Minibinder design against a Sphingomonas DUF4102 domain-containing protein

An arginine set among the leucines and isoleucines of a helix is the landmark of this site on the target, a DUF4102 domain-containing protein from Sphingomonas. Beside the helix lie strands and a loop rich in basic residues. The binder is a 79-residue minibinder with two helices. All structures here, and all gains, losses and ties, come from computation and not from measurement.

Target sequence: MALTALAIRNAKPRAKPHKLADAHSLYLLITPSGAKYWRLGYRFLDKQKTLALGVWPDVGLAEARDKRDAARKLIADSVDPLIETRRRKLCAQIDATIFQGCRRGMVS

Starting binder: SEEEIERLLLYLFLQELNAFQQKLEQDVAAFIQQRRAQPGGADPDEIQLEADKLADERDDRFLAKMIKKYYRRYRRLAQ

In silico complex, binder last:
């Protein structure tokens, strides 16, 4: 059964982490502290893996579904989305920090 | 040229990133295996959250190291 934003907002923490499932192995993990993490369960090269897609409400339901669909395309192309997503994040951070800062200094 | 410097530094960074990711994947897998072997049967979701935190902390340390290293390299080559 598909999630709704209302169901997510009303979900209460429990003593142990628990999950609210959406379609295609997307779920929201709710921790005892009340944090709500988007996750995708998937299989890659005969291993069961989990991809973190973000934190509610910074990442909403529609965005989480878009990220799931993007990850599923990578899996279909035999690319591990966990490795690819982390690589893209780190590359973007180093490029923005080093090169952007250097160019601002040159302008001055 | 700045474009040639950026291309070289990106190439070198990607080699370091590849090695880091391979080692981190091995370390995370070992951490999960060790935690699952402990008496008391920790909840798989709790173990995965711990593994994610470990990976995030390692990413942060790696990034800080790379920023310091490659900023110095960029300055030297672009002088």
């Amino acid at each position: 059964m598909a999630l709704t934003a209302l169901a997510i907002r009303n979900a209460k923490p429990r003593a142990k982490p628990h999950k609210l499932a959406d379609a295609h192995s997307l779920y929201l993990l709710i921790t005892p502290s009340g944090a709500k993490y988007w996750r995708l369960g998937y299989r890659f090269l005969d291993k069961q893996k989990t991809l973190a897609l973000g934190v509610w409400p910074d990442v909403g339901l529609a965005e989480a579904r878009d990220k799931r669909d993007a990850a599923r395309k990578l899996i279909a192309d035999s690319v591990d989305p966990l490795i690819e997503t982390r690589r893209r994040k780190l590359c973007a951070q180093i490029d923005a920090t080093i090169f952007q800062g250097c160019r601002r200094g040159m302008v001055s | 040229s700045e474009e040639e410097i950026e291309r070289l530094l990106l190439y070198l960074f990607l080699q370091e990133l590849n090695a880091f990711q391979q080692k981190l994947e091995q370390d995370v897998a070992a951490f999960i295996q060790q935690r699952r072997a402990q008496p008391g049967g920790a909840d798989p979701d709790e173990i995965q959250l711990e593994a994610d935190k470990l990976a995030d902390e390692r990413d942060d340390r790696f990034l800080a190291k790379m920023i310091k290293k490659y900023y110095r390299r960029y300055r030297r080559l672009a002088q």

The arginine is target Arg86, initially paired with binder Asp59. Each mutant changes one binder residue in the baseline, the best design so far, and is compared with it.

In silico, p.Glu46Asp should lower affinity for the target. Both side chains, in the binder's second helix, rest against target Pro17, and binder Gln48 gains contact with target Arg39. The shorter acid may reach the basic loop less well, but the contacts do not explain the loss.

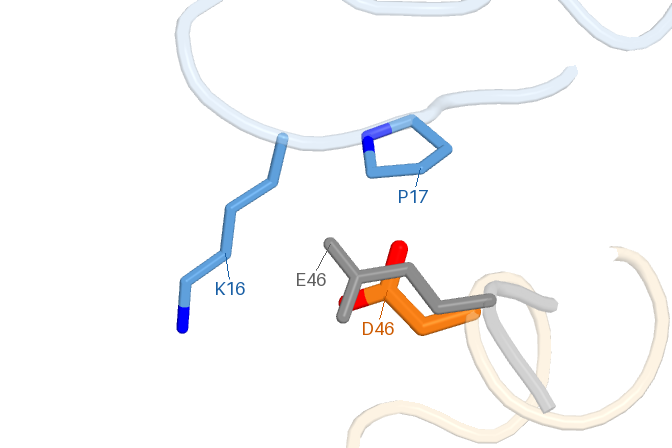
Close-up of p.Glu46Asp with target Lys16 and Pro17, the old side chain in gray, the new one in orange and target residues in blue. Each close-up shows one of several predicted models, with close polar atoms joined by dashes; the text follows the consensus of the predictions, so the two can differ.

Versus the baseline, p.Tyr71Glu is probably an equally good binder. The tyrosine, late in the second helix, only grazes target Ile98, and the glutamate grazes Thr97 and Ile98. So marginal a contact apparently leaves room for very different chemistry.

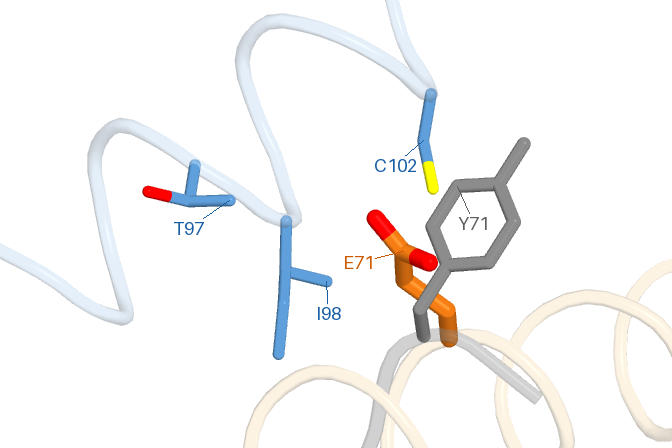
Close-up of p.Tyr71Glu with target Thr97, Ile98 and Cys102.

With p.Met66Leu, predicted binding is greatly diminished. The second-helix methionine makes only glancing contact with target Ile94 and Ile98, yet the mutant cannot be placed reliably on the target. A flexible, unbranched chain may fit where leucine cannot, though the contacts alone do not account for the drop.

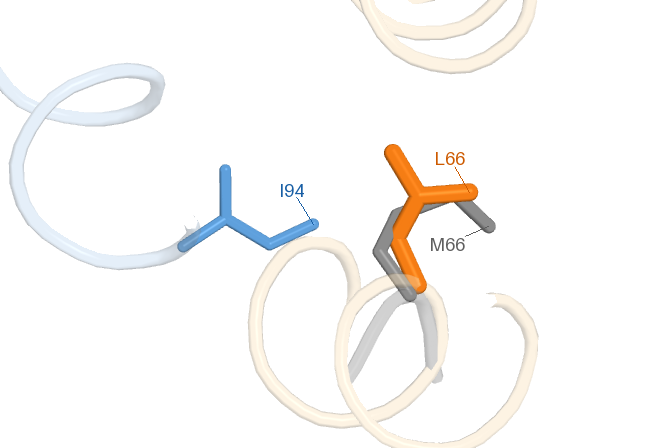
Close-up of p.Met66Leu with target Ile94, the mutant laid onto the earlier design's pose.

Computationally, p.Phe62Ile should lower affinity sharply. The phenylalanine, a turn earlier, just brushes target Leu90, and with isoleucine no dependable binding mode emerges. The ring may help hold the binder's helices together, a job that a smaller, beta-branched residue could do poorly.

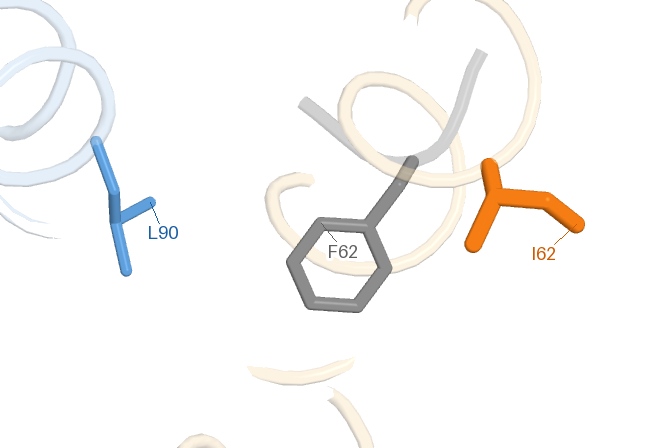
Close-up of p.Phe62Ile with target Leu90.

Against the baseline, p.Tyr74Leu is predicted to be the weaker binder. Near the end of the second helix, tyrosine skims target Ile98, whereas leucine settles against Cys102. Binder Asp59 also adds packing against target Arg86. The new contacts evidently do not make up for the aromatic ring.

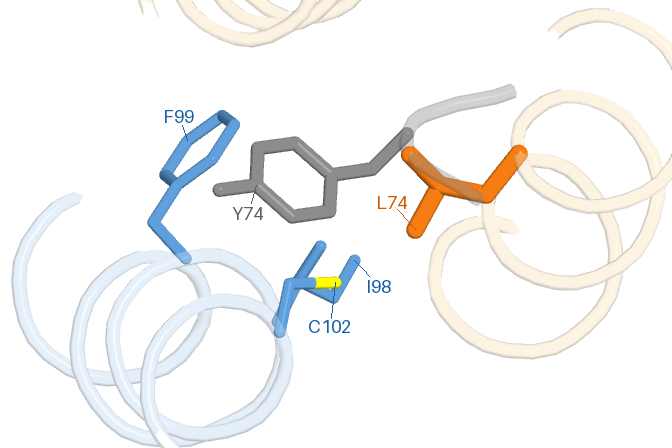
Close-up of p.Tyr74Leu with target Ile98, Phe99 and Cys102.

Modelled binding is reduced by p.Asp59His. The aspartate, midway along the second helix, forms a salt bridge with target Arg86 and leans on Leu90. Histidine touches both but is mostly uncharged, so the lost ion pair is the likely cost.

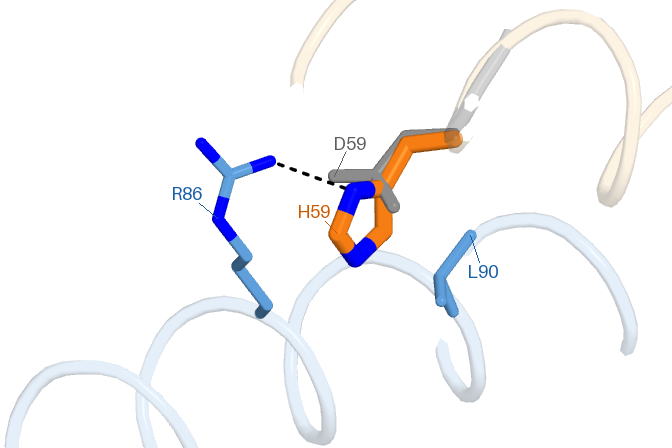
Close-up of p.Asp59His with target Arg86 and Leu90.

In silico, p.Phe13Tyr should lower affinity severely. This first-helix phenylalanine lies against target Ile94, but tyrosine finds no stable partner and the binder shifts. Binder Asn18 and Gln21 lose their hydrogen bonds to target Arg87 and the Ile83 backbone, with Gln21 bonding to Arg86 instead. The added hydroxyl may be too bulky or polar for this hydrophobic spot.

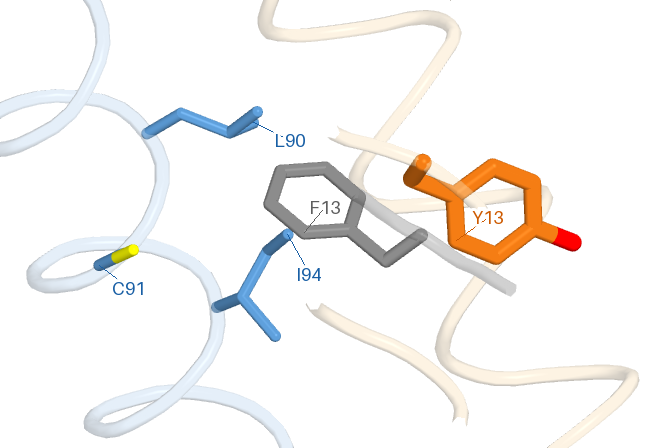
Close-up of p.Phe13Tyr with target Leu90, Cys91 and Ile94.

The p.Gln21Arg mutant is probably a far weaker binder than the baseline. The first-helix glutamine hydrogen-bonds to the backbone of target Ile83, and with arginine the complex has no trustworthy arrangement. A long cation is plausibly repelled by target Arg86 and Arg87.

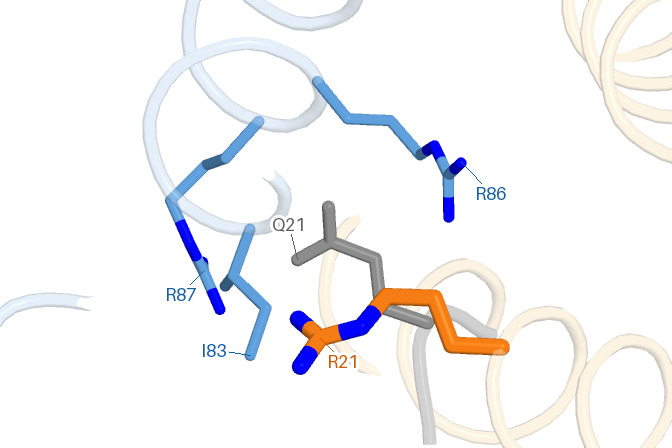
Close-up of p.Gln21Arg with target Ile83, Arg86 and Arg87.

Predicted binding is essentially unaffected by p.Asp45Asn. At the start of the second helix, aspartate pairs with target Lys19 and touches Leu29. Asparagine keeps Leu29 and trades the salt bridge for packing and a backbone hydrogen bond with Pro17, while binder Gln21 gains contacts with target Ile83 and Arg86. The charge appears dispensable.

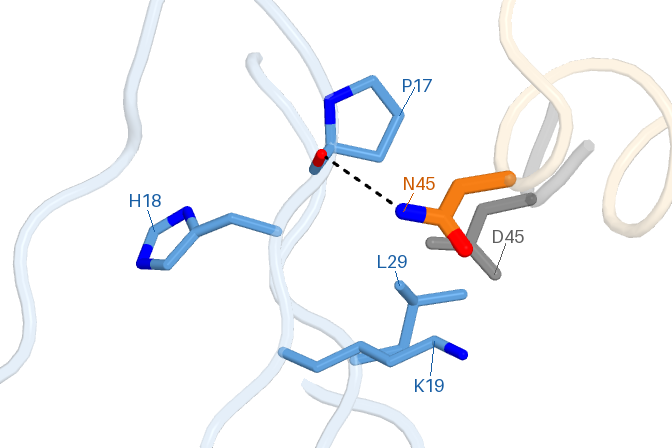
Close-up of p.Asp45Asn with target Pro17, His18, Lys19 and Leu29.

By calculation, p.Tyr74Met should lower affinity. Methionine sits more firmly on target Ile98 than tyrosine does, but the first helix's contacts are reshuffled, and binder Asn18 loses its hydrogen bond to target Arg87. With leucine also faring worse, the position seems to prefer a ring to an aliphatic chain.

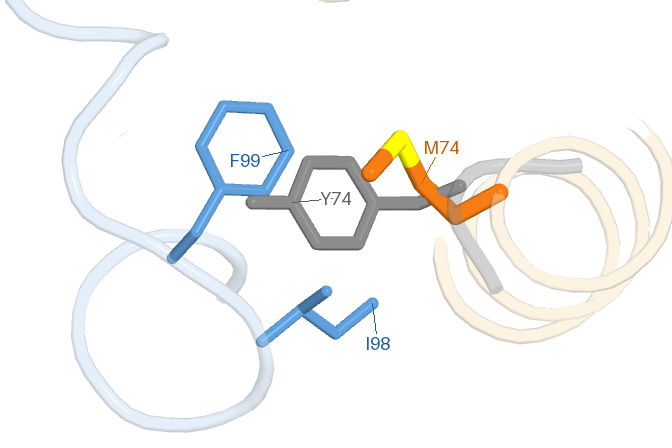
Close-up of p.Tyr74Met with target Ile98 and Phe99, the old binder laid onto the new pose.

Compared with the baseline, p.Glu2Lys is expected to bind more weakly. Neither residue, at the start of the first helix, holds a lasting target contact, so the contacts offer no explanation. Reversing the charge may be unfavorable near such a basic surface.

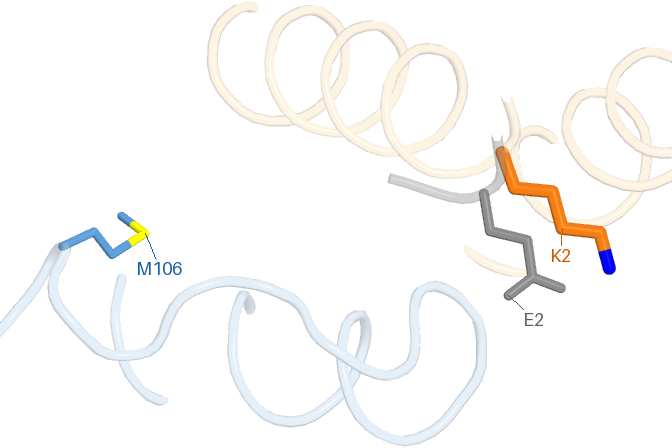
Close-up of p.Glu2Lys with target Met106.

Modelled binding is enhanced by p.Phe13Ala. Alanine gives up the ring's packing on target Ile94, only brushing it and Leu90. However, binder Leu10 now meets target Cys91 and Ile94, and binder Glu2 forms a salt bridge with target Arg103. Binder Gln21 loses its backbone hydrogen bond, and Gln48 leaves target Thr50. Removing bulk seems to let the first helix settle closer. This mutant becomes the baseline.

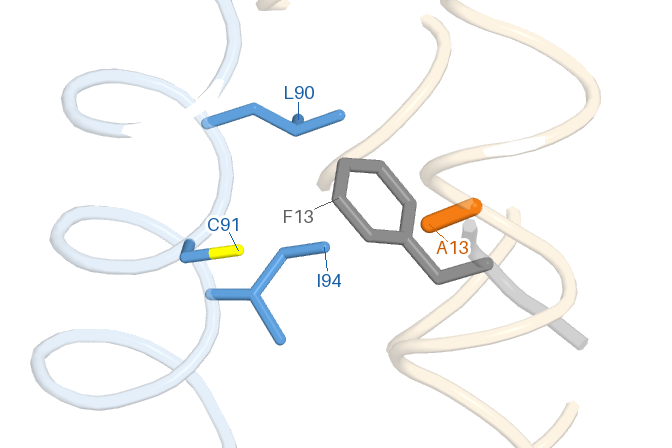
Close-up of p.Phe13Ala with target Leu90, Cys91 and Ile94.

In silico, p.Ala13Pro should lower affinity drastically. Proline presses on target Leu90, which alanine only brushes, but the binder moves. Binder Glu2 and Glu6 lose their salt bridges to target Arg103, and Glu6 leaves Phe99. Proline lacks the amide hydrogen a helix needs and probably distorts this one.

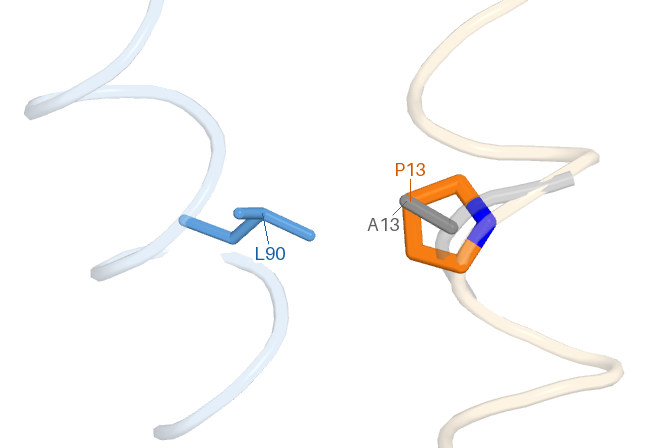
Close-up of p.Ala13Pro with target Leu90, the old binder laid onto the new pose.

Versus the baseline, p.Tyr71Phe probably binds equally well. The tyrosine now rests on target Ile98 and Cys102, and phenylalanine does the same, suggesting that the hydroxyl adds little.

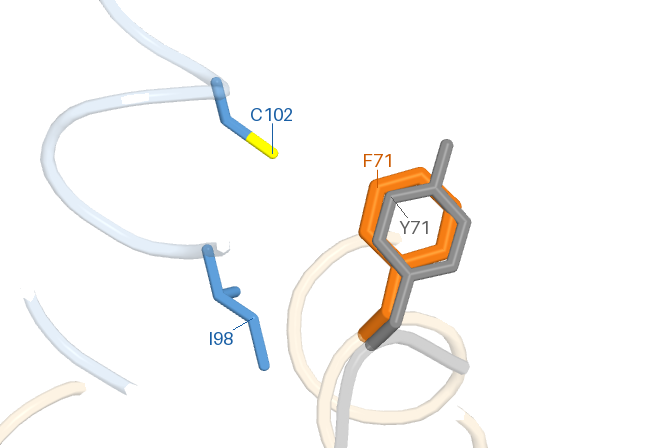
Close-up of p.Tyr71Phe with target Ile98 and Cys102.

Computed binding is about the same with p.Leu10Met. Both first-helix residues nestle against target Cys91, Ile94 and Phe99, a patch that seems to accept either hydrophobic chain. Elsewhere, binder Leu17 leaves target Ile83, and binder Glu25 is no longer close to the like charge of target Asp80.

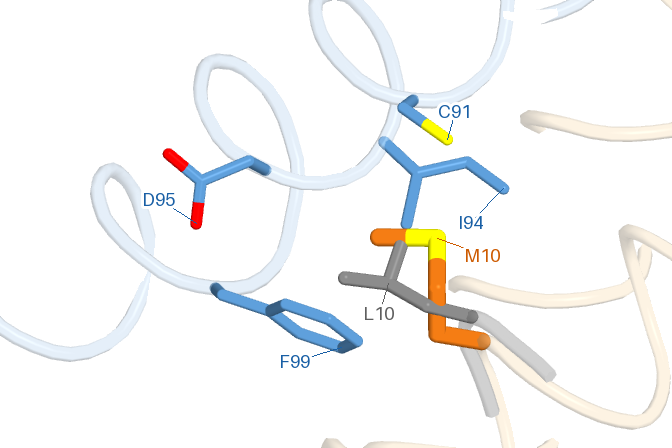
Close-up of p.Leu10Met with target Cys91, Ile94, Asp95 and Phe99.

According to the model, p.Asp43Tyr should lower affinity. In the loop between the binder's helices, aspartate lightly touches target Lys16 and Pro17, and tyrosine packs against both. Binder Ile67 gains target Thr97 while binder Leu17 loses target Ile83. An acid near the lysine, or aspartate's fit in the loop, may be worth more than the added packing.

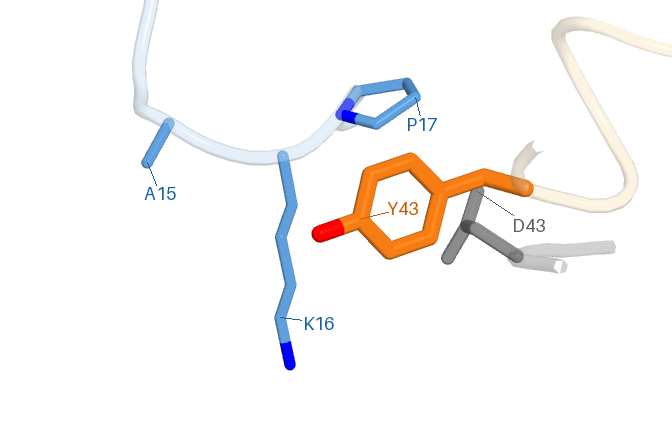
Close-up of p.Asp43Tyr with target Ala15, Lys16 and Pro17.

The p.Lys53Arg mutant is probably as good a binder as the baseline. Neither second-helix residue engages the target consistently, and the charge is conserved.

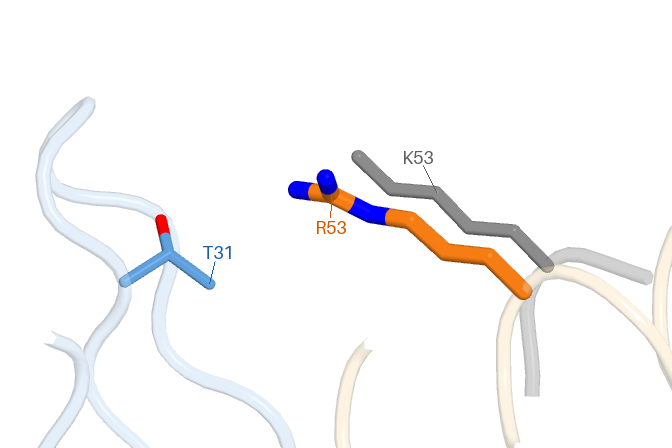
Close-up of p.Lys53Arg with target Thr31.

Predicted binding is strengthened by p.Asp45Phe. The salt bridge to target Lys19 and the contact with Pro17 give way to a ring lying across His18, Lys19 and Leu29. Binder Glu46 exchanges packing on target Pro17 for a salt bridge with Lys16, and binder Asp52 gains a hydrogen bond to target Thr50, although binder Leu17 and Leu49 lose target Ile83 and Tyr37, respectively. Since asparagine only ties with aspartate, the benefit likely comes from covering nonpolar surface and not just from removing charge. This mutant becomes the baseline.

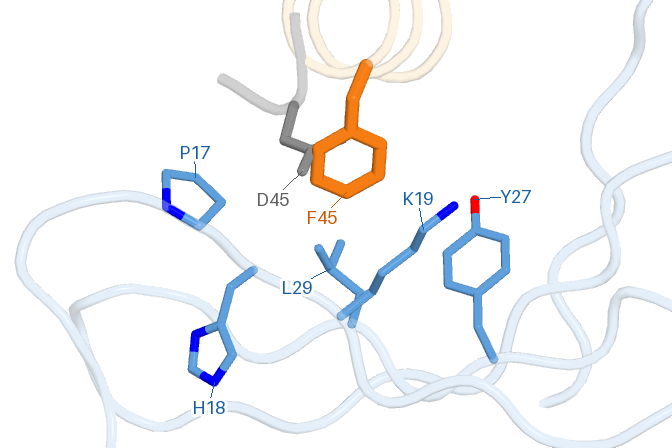
Close-up of p.Asp45Phe with target Pro17, His18, Lys19, Tyr27 and Leu29.

In silico, p.Lys53Arg should not alter affinity on this new baseline either. Lysine and arginine again have no steady partner on the target.

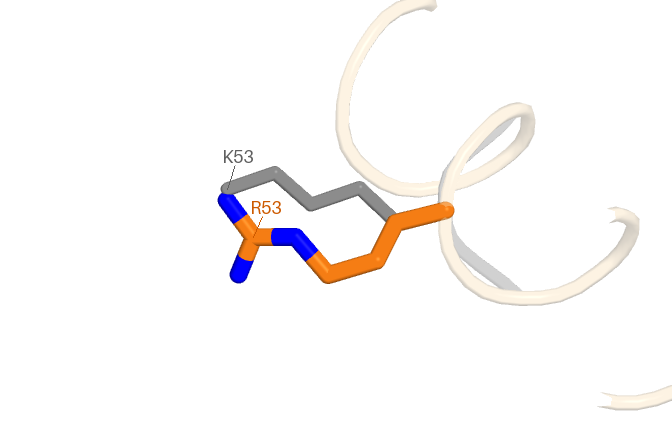
Close-up of p.Lys53Arg, with no target residue near enough to be drawn.

The best design overall is p.Phe13Ala/p.Asp45Phe. It is predicted to bind far better than the starting binder, and its interface is modelled with confidence.

Final binder: SEEEIERLLLYLALQELNAFQQKLEQDVAAFIQQRRAQPGGADPFEIQLEADKLADERDDRFLAKMIKKYYRRYRRLAQ

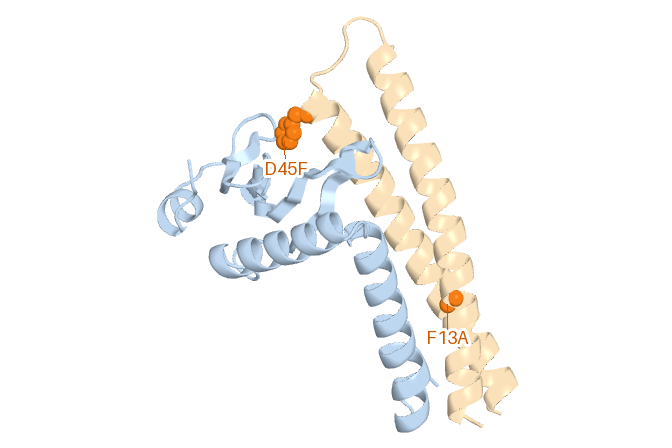
The whole final complex, with the target in pale blue, the binder in pale orange and side chains that differ from the start as orange spheres.

The predictions favor a binder that lays hydrophobic side chains along the target's helix from Arg86 to Cys102. Binder Leu9, Leu10, Leu14 and Leu17 do this from the first helix, and Leu63, Met66, Ile67, Tyr71 and Tyr74 from the second. Position 13 does best with small, helix-friendly alanine. Position 10 accepts leucine or methionine and position 71 is tolerant, while Phe62, Met66 and Tyr74 are best kept. On the target's strands, an aromatic ring at binder position 45 is favored over His18, Lys19 and Leu29.

Around this packing, the predictions favor acids facing the target's basic residues: binder Asp59 opposite Arg86, Glu2 and Glu6 opposite Arg103, Glu46 opposite Lys16, Asp52 opposite Arg39, and Glu25 opposite Lys47 and Lys49, though Glu6, Glu25 and Asp52 are untested. Neutral, polar Gln21 suits the spot beside target Arg86. The changes to avoid are positive charge at binder positions 2 and 21, a bulky ring or proline at 13, tyrosine at 43, a shorter acid at 46 and loss of the acid at 59.